Mutating a nanobody against an ArnR1-like winged helix-turn-helix protein

The starting design was a 118-residue nanobody modelled against an archaeal ArnR1-like winged helix-turn-helix domain-containing protein. Every structure and binding outcome here was computed, and nothing was measured.

Target sequence: MSYHRTLSDAKLSILNAIYKSGGFVNSLEELVDLTGYDKAQLSYHINGSADSKGLVELGLVDVVRQERGRLGVKLTALGKIFLTGREN

Starting nanobody: QVQLVESGGGLVQPGGSLRLSCAASGFTFSNSIDIWVRQAPGKGPEWIAYIYRGRIGYRDDSTKGRFTISRDNAKNTLYLQMTSLKPEDTALYYCARLDRGPRRPYYRGPGTQVTVSS

Structure prediction before any mutation:
């Protein structure tokens, strides 16, 4: 295969935390509390880096701007299917 | 080796149509989530549509009703039929495959450029 990767346990943990919160988390601070990852680890997995595709690029979450510059994270319909096999 | 290769992009006028293809080799589409994604200049990637076990879903945005995903299993090819194209549809379009298996493998192609301009 020209490019092959497995989704890390960290990315799966982040997805599950958002799902259990009703599909949306209001801030990265809330995600820190839910997952135990710090903001740098969350940014790495959500936004990606030069050598790793993030959850946004994979289409599994969207980042949502909140009040006062906070960033919420929403599970997409695709993310729900990826986790559960169902859209809802 | 799994490979995904997109084609069918190009320059079109507003209101035009294009059909994008994603040829796959080294696997079949039967048990994966197959996706069209786009990335406009200066923006993050945006999923458009998916197929999973015969189910089709579309993002509920400005592309709804204008873009249609389909798949030809005999040719191992995923399609995106695009109509009523607008300048805001200008982007790199690529296909991806996500597998829900134990290792959660994923694959993506290099993309094909679509430019909608007068």
């Amino acid at each position: 295969m020209s490019y092959h990767r497995t989704l890390s346990d960290a990315k799966l943990s982040i997805l599950n935390a958002i799902y259990k919160s009703g599909g949306f988390v209001n801030s990265l601070e809330e995600l820190v509390d839910l997952t135990g990852y710090d903001k740098a680890q969350l940014s790495y997995h959500i936004n990606g880096s030069a050598d790793s595709k993030g959850l946004v690029e994979l289409g599994l979450v969207d980042v949502v701007r909140q009040e006062r510059g906070r960033l919420g994270v929403k599970l997409t319909a695709l993310g729900k299917i990826f986790l559960t096999g169902r859209e809802n | 080796q799994v490979q995904l290769v997109e084609s069918g992009g190009g320059l079109v006028q507003p209101g035009g149509s294009l059909r994008l293809s994603c040829a796959a080799s080294g696997f079949t589409f039967s048990n994966s989530i197959d996706i069209w994604v786009r990335q406009a200049p200066g923006k993050g990637p945006e999923w458009i549509a998916y197929i999973y076990r015969g189910r089709i879903g579309y993002r509920d945005d400005s592309t709804k009703g204008r873009f249609t995903i389909s798949r030809d299993n005999a040719k191992n090819t995923l399609y995106l039929q695009m109509t009523s194209l607008k300048p805001e549809d200008t982007a790199l379009y690529y296909c991806a495959r996500l597998d829900r298996g134990p290792r959660r493998p994923y694959y993506r192609g290099p993309g094909t450029q679509v430019t909608v301009s007068s």

Residues are numbered sequentially along each chain, without an antibody numbering scheme. The nanobody sat across a target helix bearing the hydrophobic residues L78, I81 and F82, covering them with I33 and I35 from CDR1, Y50 and Y52 from CDR2, and L98 and R100 from CDR3. Further along CDR3, R104 and Y106 paired their backbones with target L7 and R5. From the framework, W47 rested on target G59, T76 and A77, while R108 formed a salt bridge with target E57.

1. S32N was predicted to be harmless but brought no gain, so the starting design remained the current lead. Neither serine nor asparagine at this CDR1 position made lasting contact with the target. Binder R103 lost its packing against target T6 at no apparent cost.

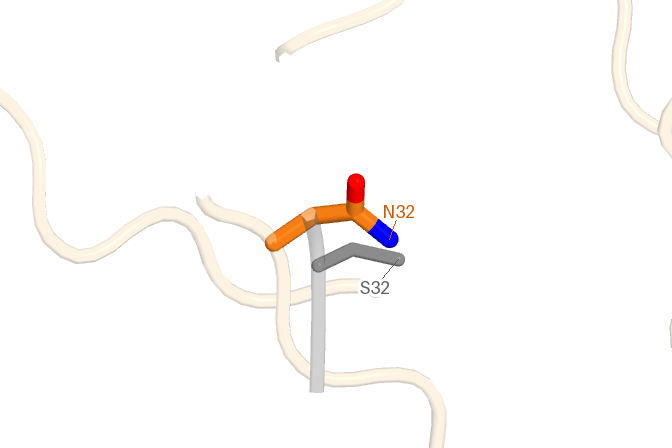
S32N, with the old side chain gray and the new one orange; target residues, blue in close-ups, were too distant to draw here. Dashes in these pictures mark polar contacts in a single prediction; the text follows the consensus of the predictions, so the two can differ.

2. I33L/R100S was predicted to weaken binding and was dropped. Binder I33 had nestled against target L78, I81 and F82, while R100 hydrogen-bonded to the target backbone at I81, F82 and L83. Serine was probably too short to reach that helix end, but the candidate could not be placed reliably, and either mutation might have been responsible.

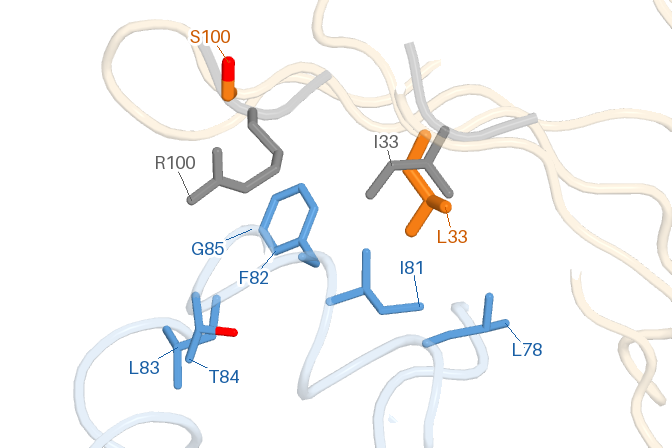
I33L/R100S beside target L78 and I81 through G85.

3. With R104Y/Y106F, the modelled interface deteriorated, and the current lead stayed. Besides their backbone pairing, binder R104 had leaned on target F82, and Y106 on target Y3, R5, K53 and L58. The candidate gave up a flexible positive side chain and a hydroxyl, respectively, and no dependable complex emerged to show which mattered.

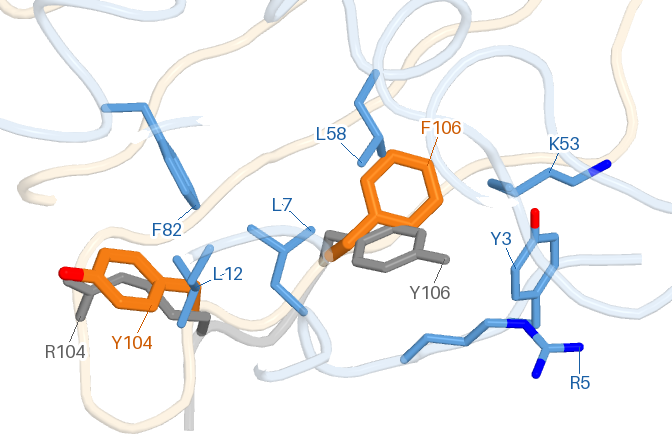
R104Y/Y106F with target residues including R5, L7, L58 and F82.

4. R55Y was expected to reduce affinity and was not kept. This CDR2 arginine had donated a hydrogen bond to the backbone of target G85. A stiffer tyrosine may have been unable to reproduce that geometry, although the candidate's placement was too uncertain to tell.

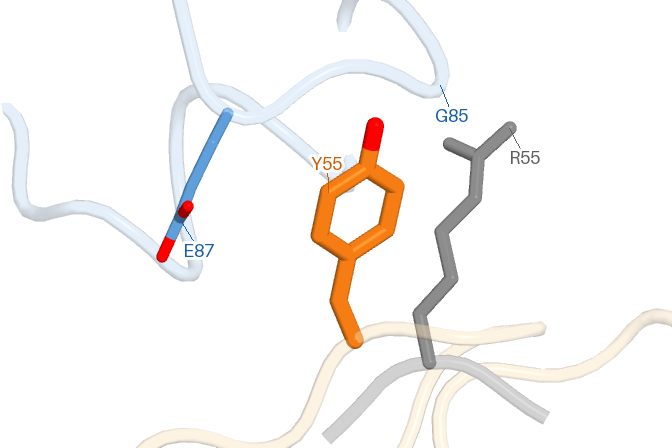
R55Y near target G85 and E87.

5. The L98Q/Y106I candidate was predicted to bind worse and was set aside. Binder L98 had touched target L78 and F82, greasy partners for a polar glutamine, while isoleucine removed the ring that had lain against target Y3 and L58. Both were plausible costs, but the model settled on no clear arrangement.

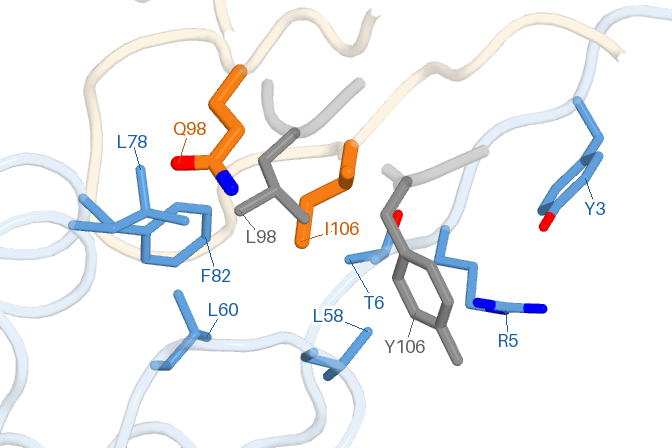
L98Q/Y106I among target residues including Y3, L58, L78 and F82.

6. R53Q/I56V was predicted to strengthen binding greatly, and this candidate became the current lead. Neither CDR2 residue had held a steady target contact, and afterwards binder V56 only grazed target E87. Elsewhere, binder R104 gained a salt bridge to target D9 and packing against target L12, while binder P45, L98 and R103 lost packing on target V56, L78 and T6, respectively. The benefit may have been indirect, through loop shape or reduced positive charge, and could not be assigned to either mutation alone.

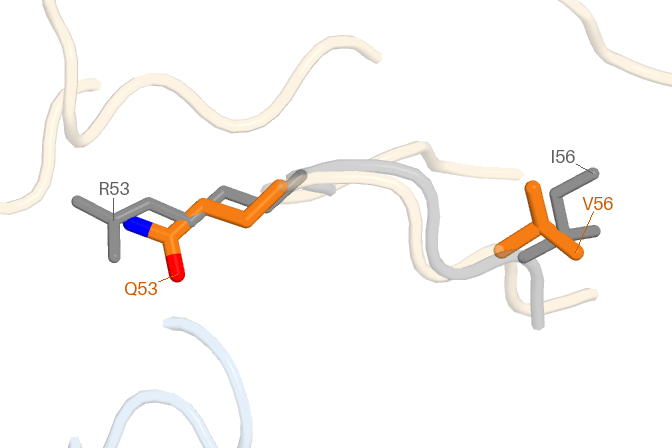
R53Q/I56V, with no target residue near enough to draw.

7. Y106T was predicted to be very harmful and was discarded. Threonine kept the backbone pairing with target R5 but lost the tyrosine's packing against target Y3 and L58. Binder R104 also lost its salt bridge to target D9, though it gained a hydrogen bond to the F82 backbone. This suggested that position 106 needed side-chain packing as well as backbone bonds.

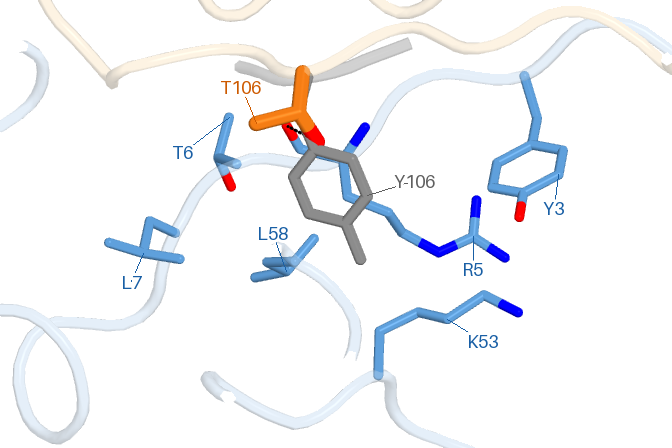
Y106T with target residues including Y3, R5 and L58.

8. Y50E was expected to reduce affinity sharply, leaving the current lead unchanged. The binder's tyrosine had covered target L78 and I81 and hydrogen-bonded to target E87. The candidate had no trustworthy docking, plausibly because glutamate removed the ring and brought negative charge near a hydrophobic patch and another acid.

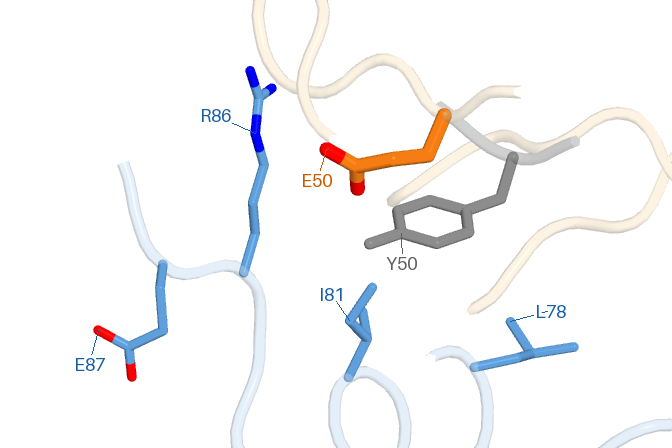
Y50E beside target L78, I81, R86 and E87.

9. D99M/Y106W made the modelled interface deteriorate badly and was not carried forward. Binder D99 had only brushed target F82, whereas Y106 had fitted against target Y3 and L58. Tryptophan may have been too bulky, or losing aspartate may have disturbed CDR3; the candidate's binding mode remained unresolved.

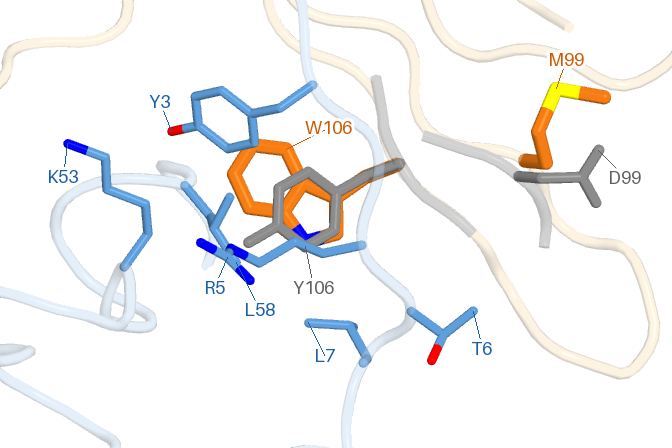
D99M/Y106W with target residues including Y3, R5 and L58.

10. R103K/R104K was predicted to weaken binding greatly and was rejected. Binder position 103 was peripheral before and after. R104, however, had paired with the target L7 backbone, lain against L7, L12 and F82, and bridged to D9, whereas K104 merely skimmed target R5, T6 and L7. The contacts pointed to position 104 without isolating it, and preserving charge evidently was not enough.

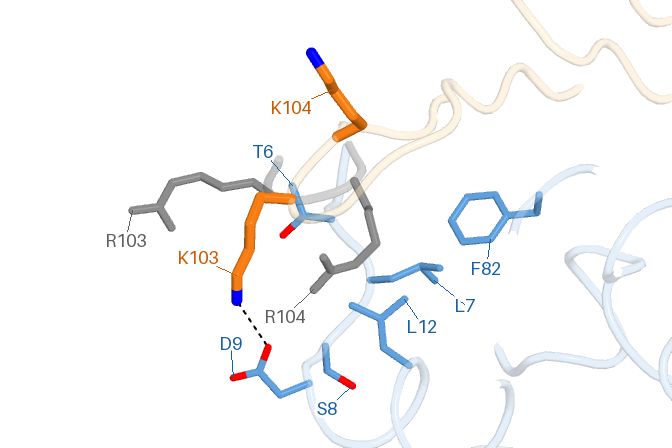
R103K/R104K with target residues including L7, D9, L12 and F82.

11. The Y50F/R59Y candidate was predicted to bind far worse, so the current lead stood. Phenylalanine lacked the hydroxyl with which binder Y50 had reached target E87, and tyrosine could not replace the salt bridge from binder R59 to target D62. Either polar loss might explain why no convincing complex was modelled.

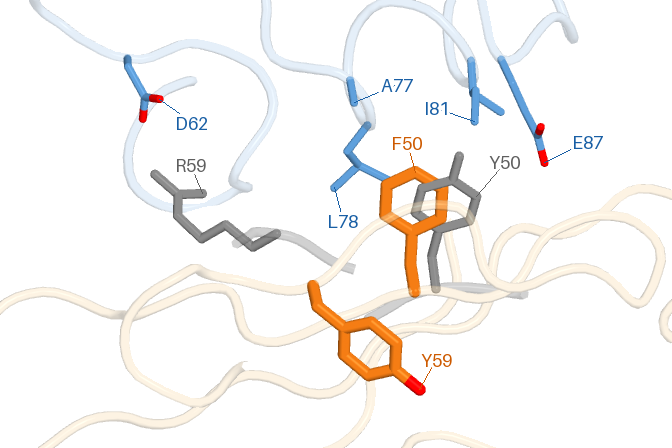
Y50F/R59Y near target D62, A77, L78, I81 and E87.

12. D99N was predicted to be strongly harmful and was dropped. Both side chains touched target F82 only lightly. Elsewhere, binder Y52, R100 and R104 lost contacts with target G85, L83 and L12, respectively, although binder P45 regained target V56 and R108 its bridge to target E57. Direct contacts at position 99 did not explain the result; perhaps the aspartate helped organize its arginine-rich loop.

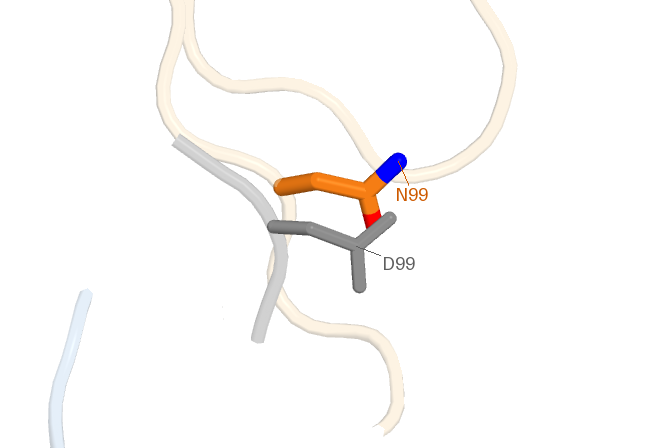
D99N, with no target residue within drawing distance.

13. For Y52V, the prediction was much weaker binding, and the mutation was not retained. The CDR2 ring had lain over target I81 and G85. Valine, though hydrophobic, probably lacked the reach to cover that surface, and the nanobody no longer took up a well-defined position.

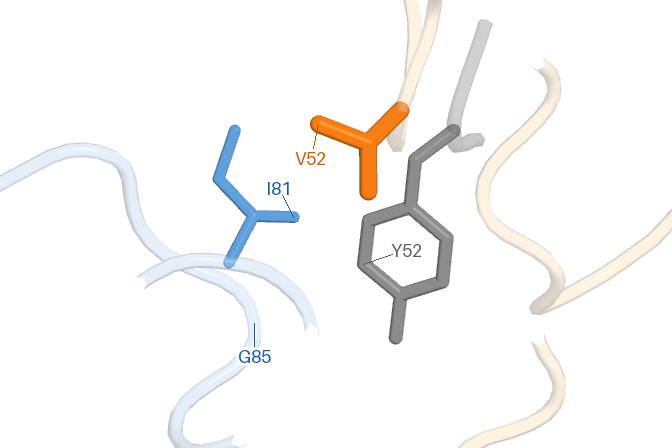
Y52V beside target I81 and G85.

14. Y50R was expected to reduce affinity severely and was discarded. In place of the tyrosine's contacts with target L78, I81 and E87, the model offered no reliable fit. Arginine could in principle have paired with E87, so the poor outcomes with both charges suggested that this site preferred a neutral ring.

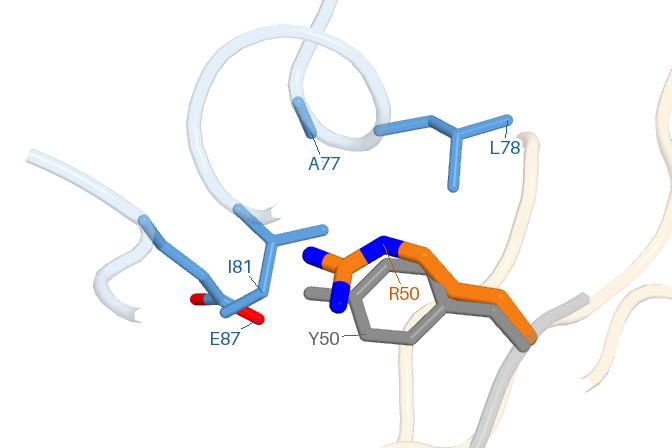
Y50R laid onto the earlier design's pose, with target A77, L78, I81 and E87.

15. With P105G, the modelled interface improved, and the candidate became the current lead, retaining R53Q/I56V. The CDR3 proline had lightly touched target H4, R5 and T6; glycine brushed only R5, and binder R104 lost its packing on target L7. These contacts did not explain the gain. Glycine's flexibility may have let neighbouring R104 and Y106 pair with the target backbone under less strain.

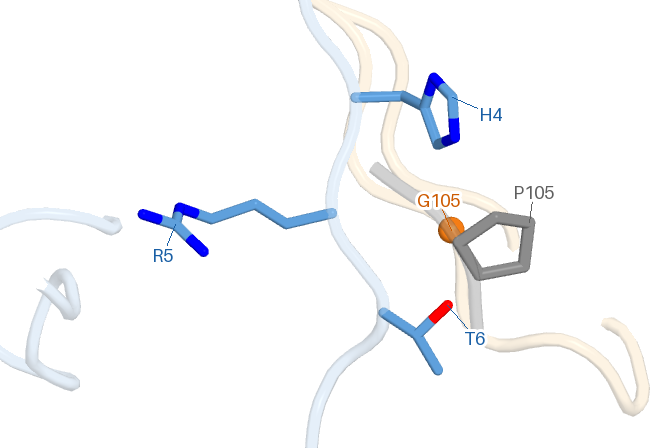
P105G alongside target H4, R5 and T6.

16. L98D was predicted to weaken binding drastically and was not kept. The binder's leucine had rested against target F82, while the aspartate candidate could not be docked with confidence. Burying a charge there was probably costly, consistent with the earlier candidate that included polar L98Q.

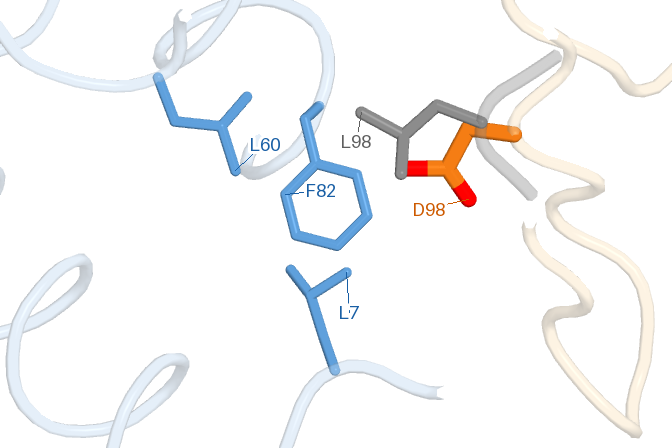
L98D superimposed on the earlier design's pose, with target L7, L60 and F82.

17. The P102D candidate was predicted to bind worse, and the current lead remained. Neither residue engaged the target steadily. Binder L98, R100 and R104 even gained contacts with target L78, T84 and F82, respectively, so the contacts left the decline unexplained. Proline may have supported the turn of CDR3.

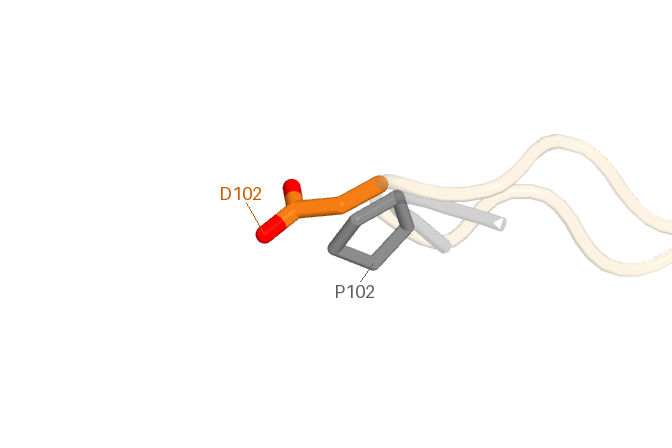
P102D, with no target residue close enough to appear.

18. I33L/Y106L was expected to reduce affinity greatly and was set aside. Binder residue 33 shifted its packing from target I81 and F82 to L78 and I81, and binder W47 lost its hold on target G59. L106 kept the tyrosine's backbone pairing with target R5 and contact with L58. Altered hydrophobic shape may have moved the nanobody, but neither mutation was tested alone.

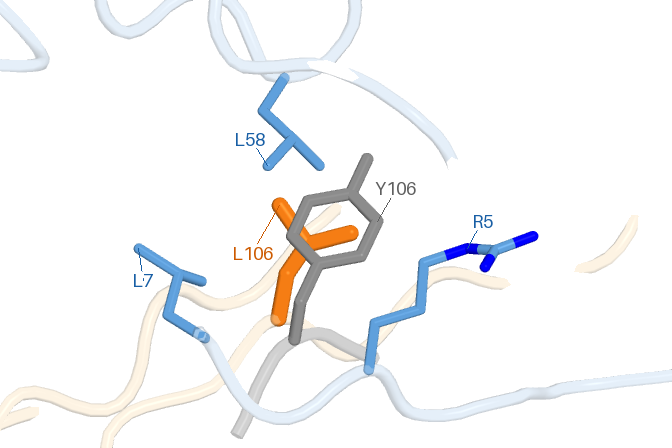
The Y106L mutation with target R5, L7 and L58.

The best design overall carried R53Q/I56V/P105G and was predicted to bind far better than the start, with a confidently modelled interface.

Final nanobody: QVQLVESGGGLVQPGGSLRLSCAASGFTFSNSIDIWVRQAPGKGPEWIAYIYQGRVGYRDDSTKGRFTISRDNAKNTLYLQMTSLKPEDTALYYCARLDRGPRRGYYRGPGTQVTVSS

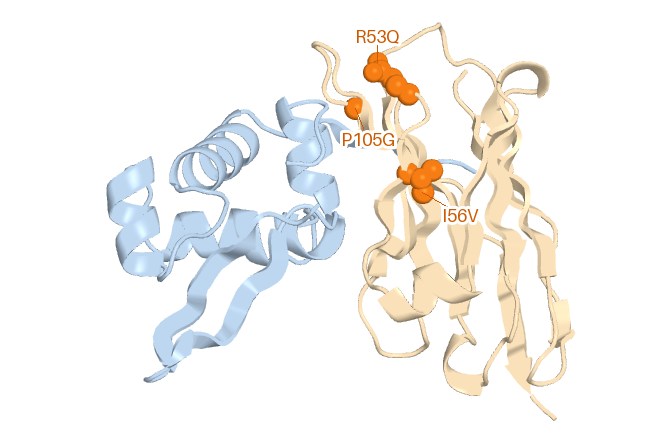
The whole final complex, with the target pale blue, the binder pale orange and side chains that differ from the start as orange spheres.

The predictions favored a binder that covered target L78, I81 and F82 with uncharged, closely fitting side chains: aliphatic I33, I35 and L98, and aromatic W47, Y50 and Y52. Around the end of that helix, they favored keeping long hydrogen-bond donors, binder R55 and R100, against the target backbone. Along the target's N-terminal segment, they favored backbone pairing backed by side-chain contacts, with binder R104 reaching target D9 and L12, and Y106 resting on target L58. The side-chain preferences at binder positions 33, 100 and 104 rested on paired mutations, and I35 and W47 were never varied.

The predicted gains came from binder positions with little direct contact, namely Q53 with V56, and flexible G105, although similarly peripheral D99 and P102 were best left alone. The predictions argued against charge at binder positions 50 and 98, small side chains at 52 and 106, and assuming that a chemically similar replacement would be harmless.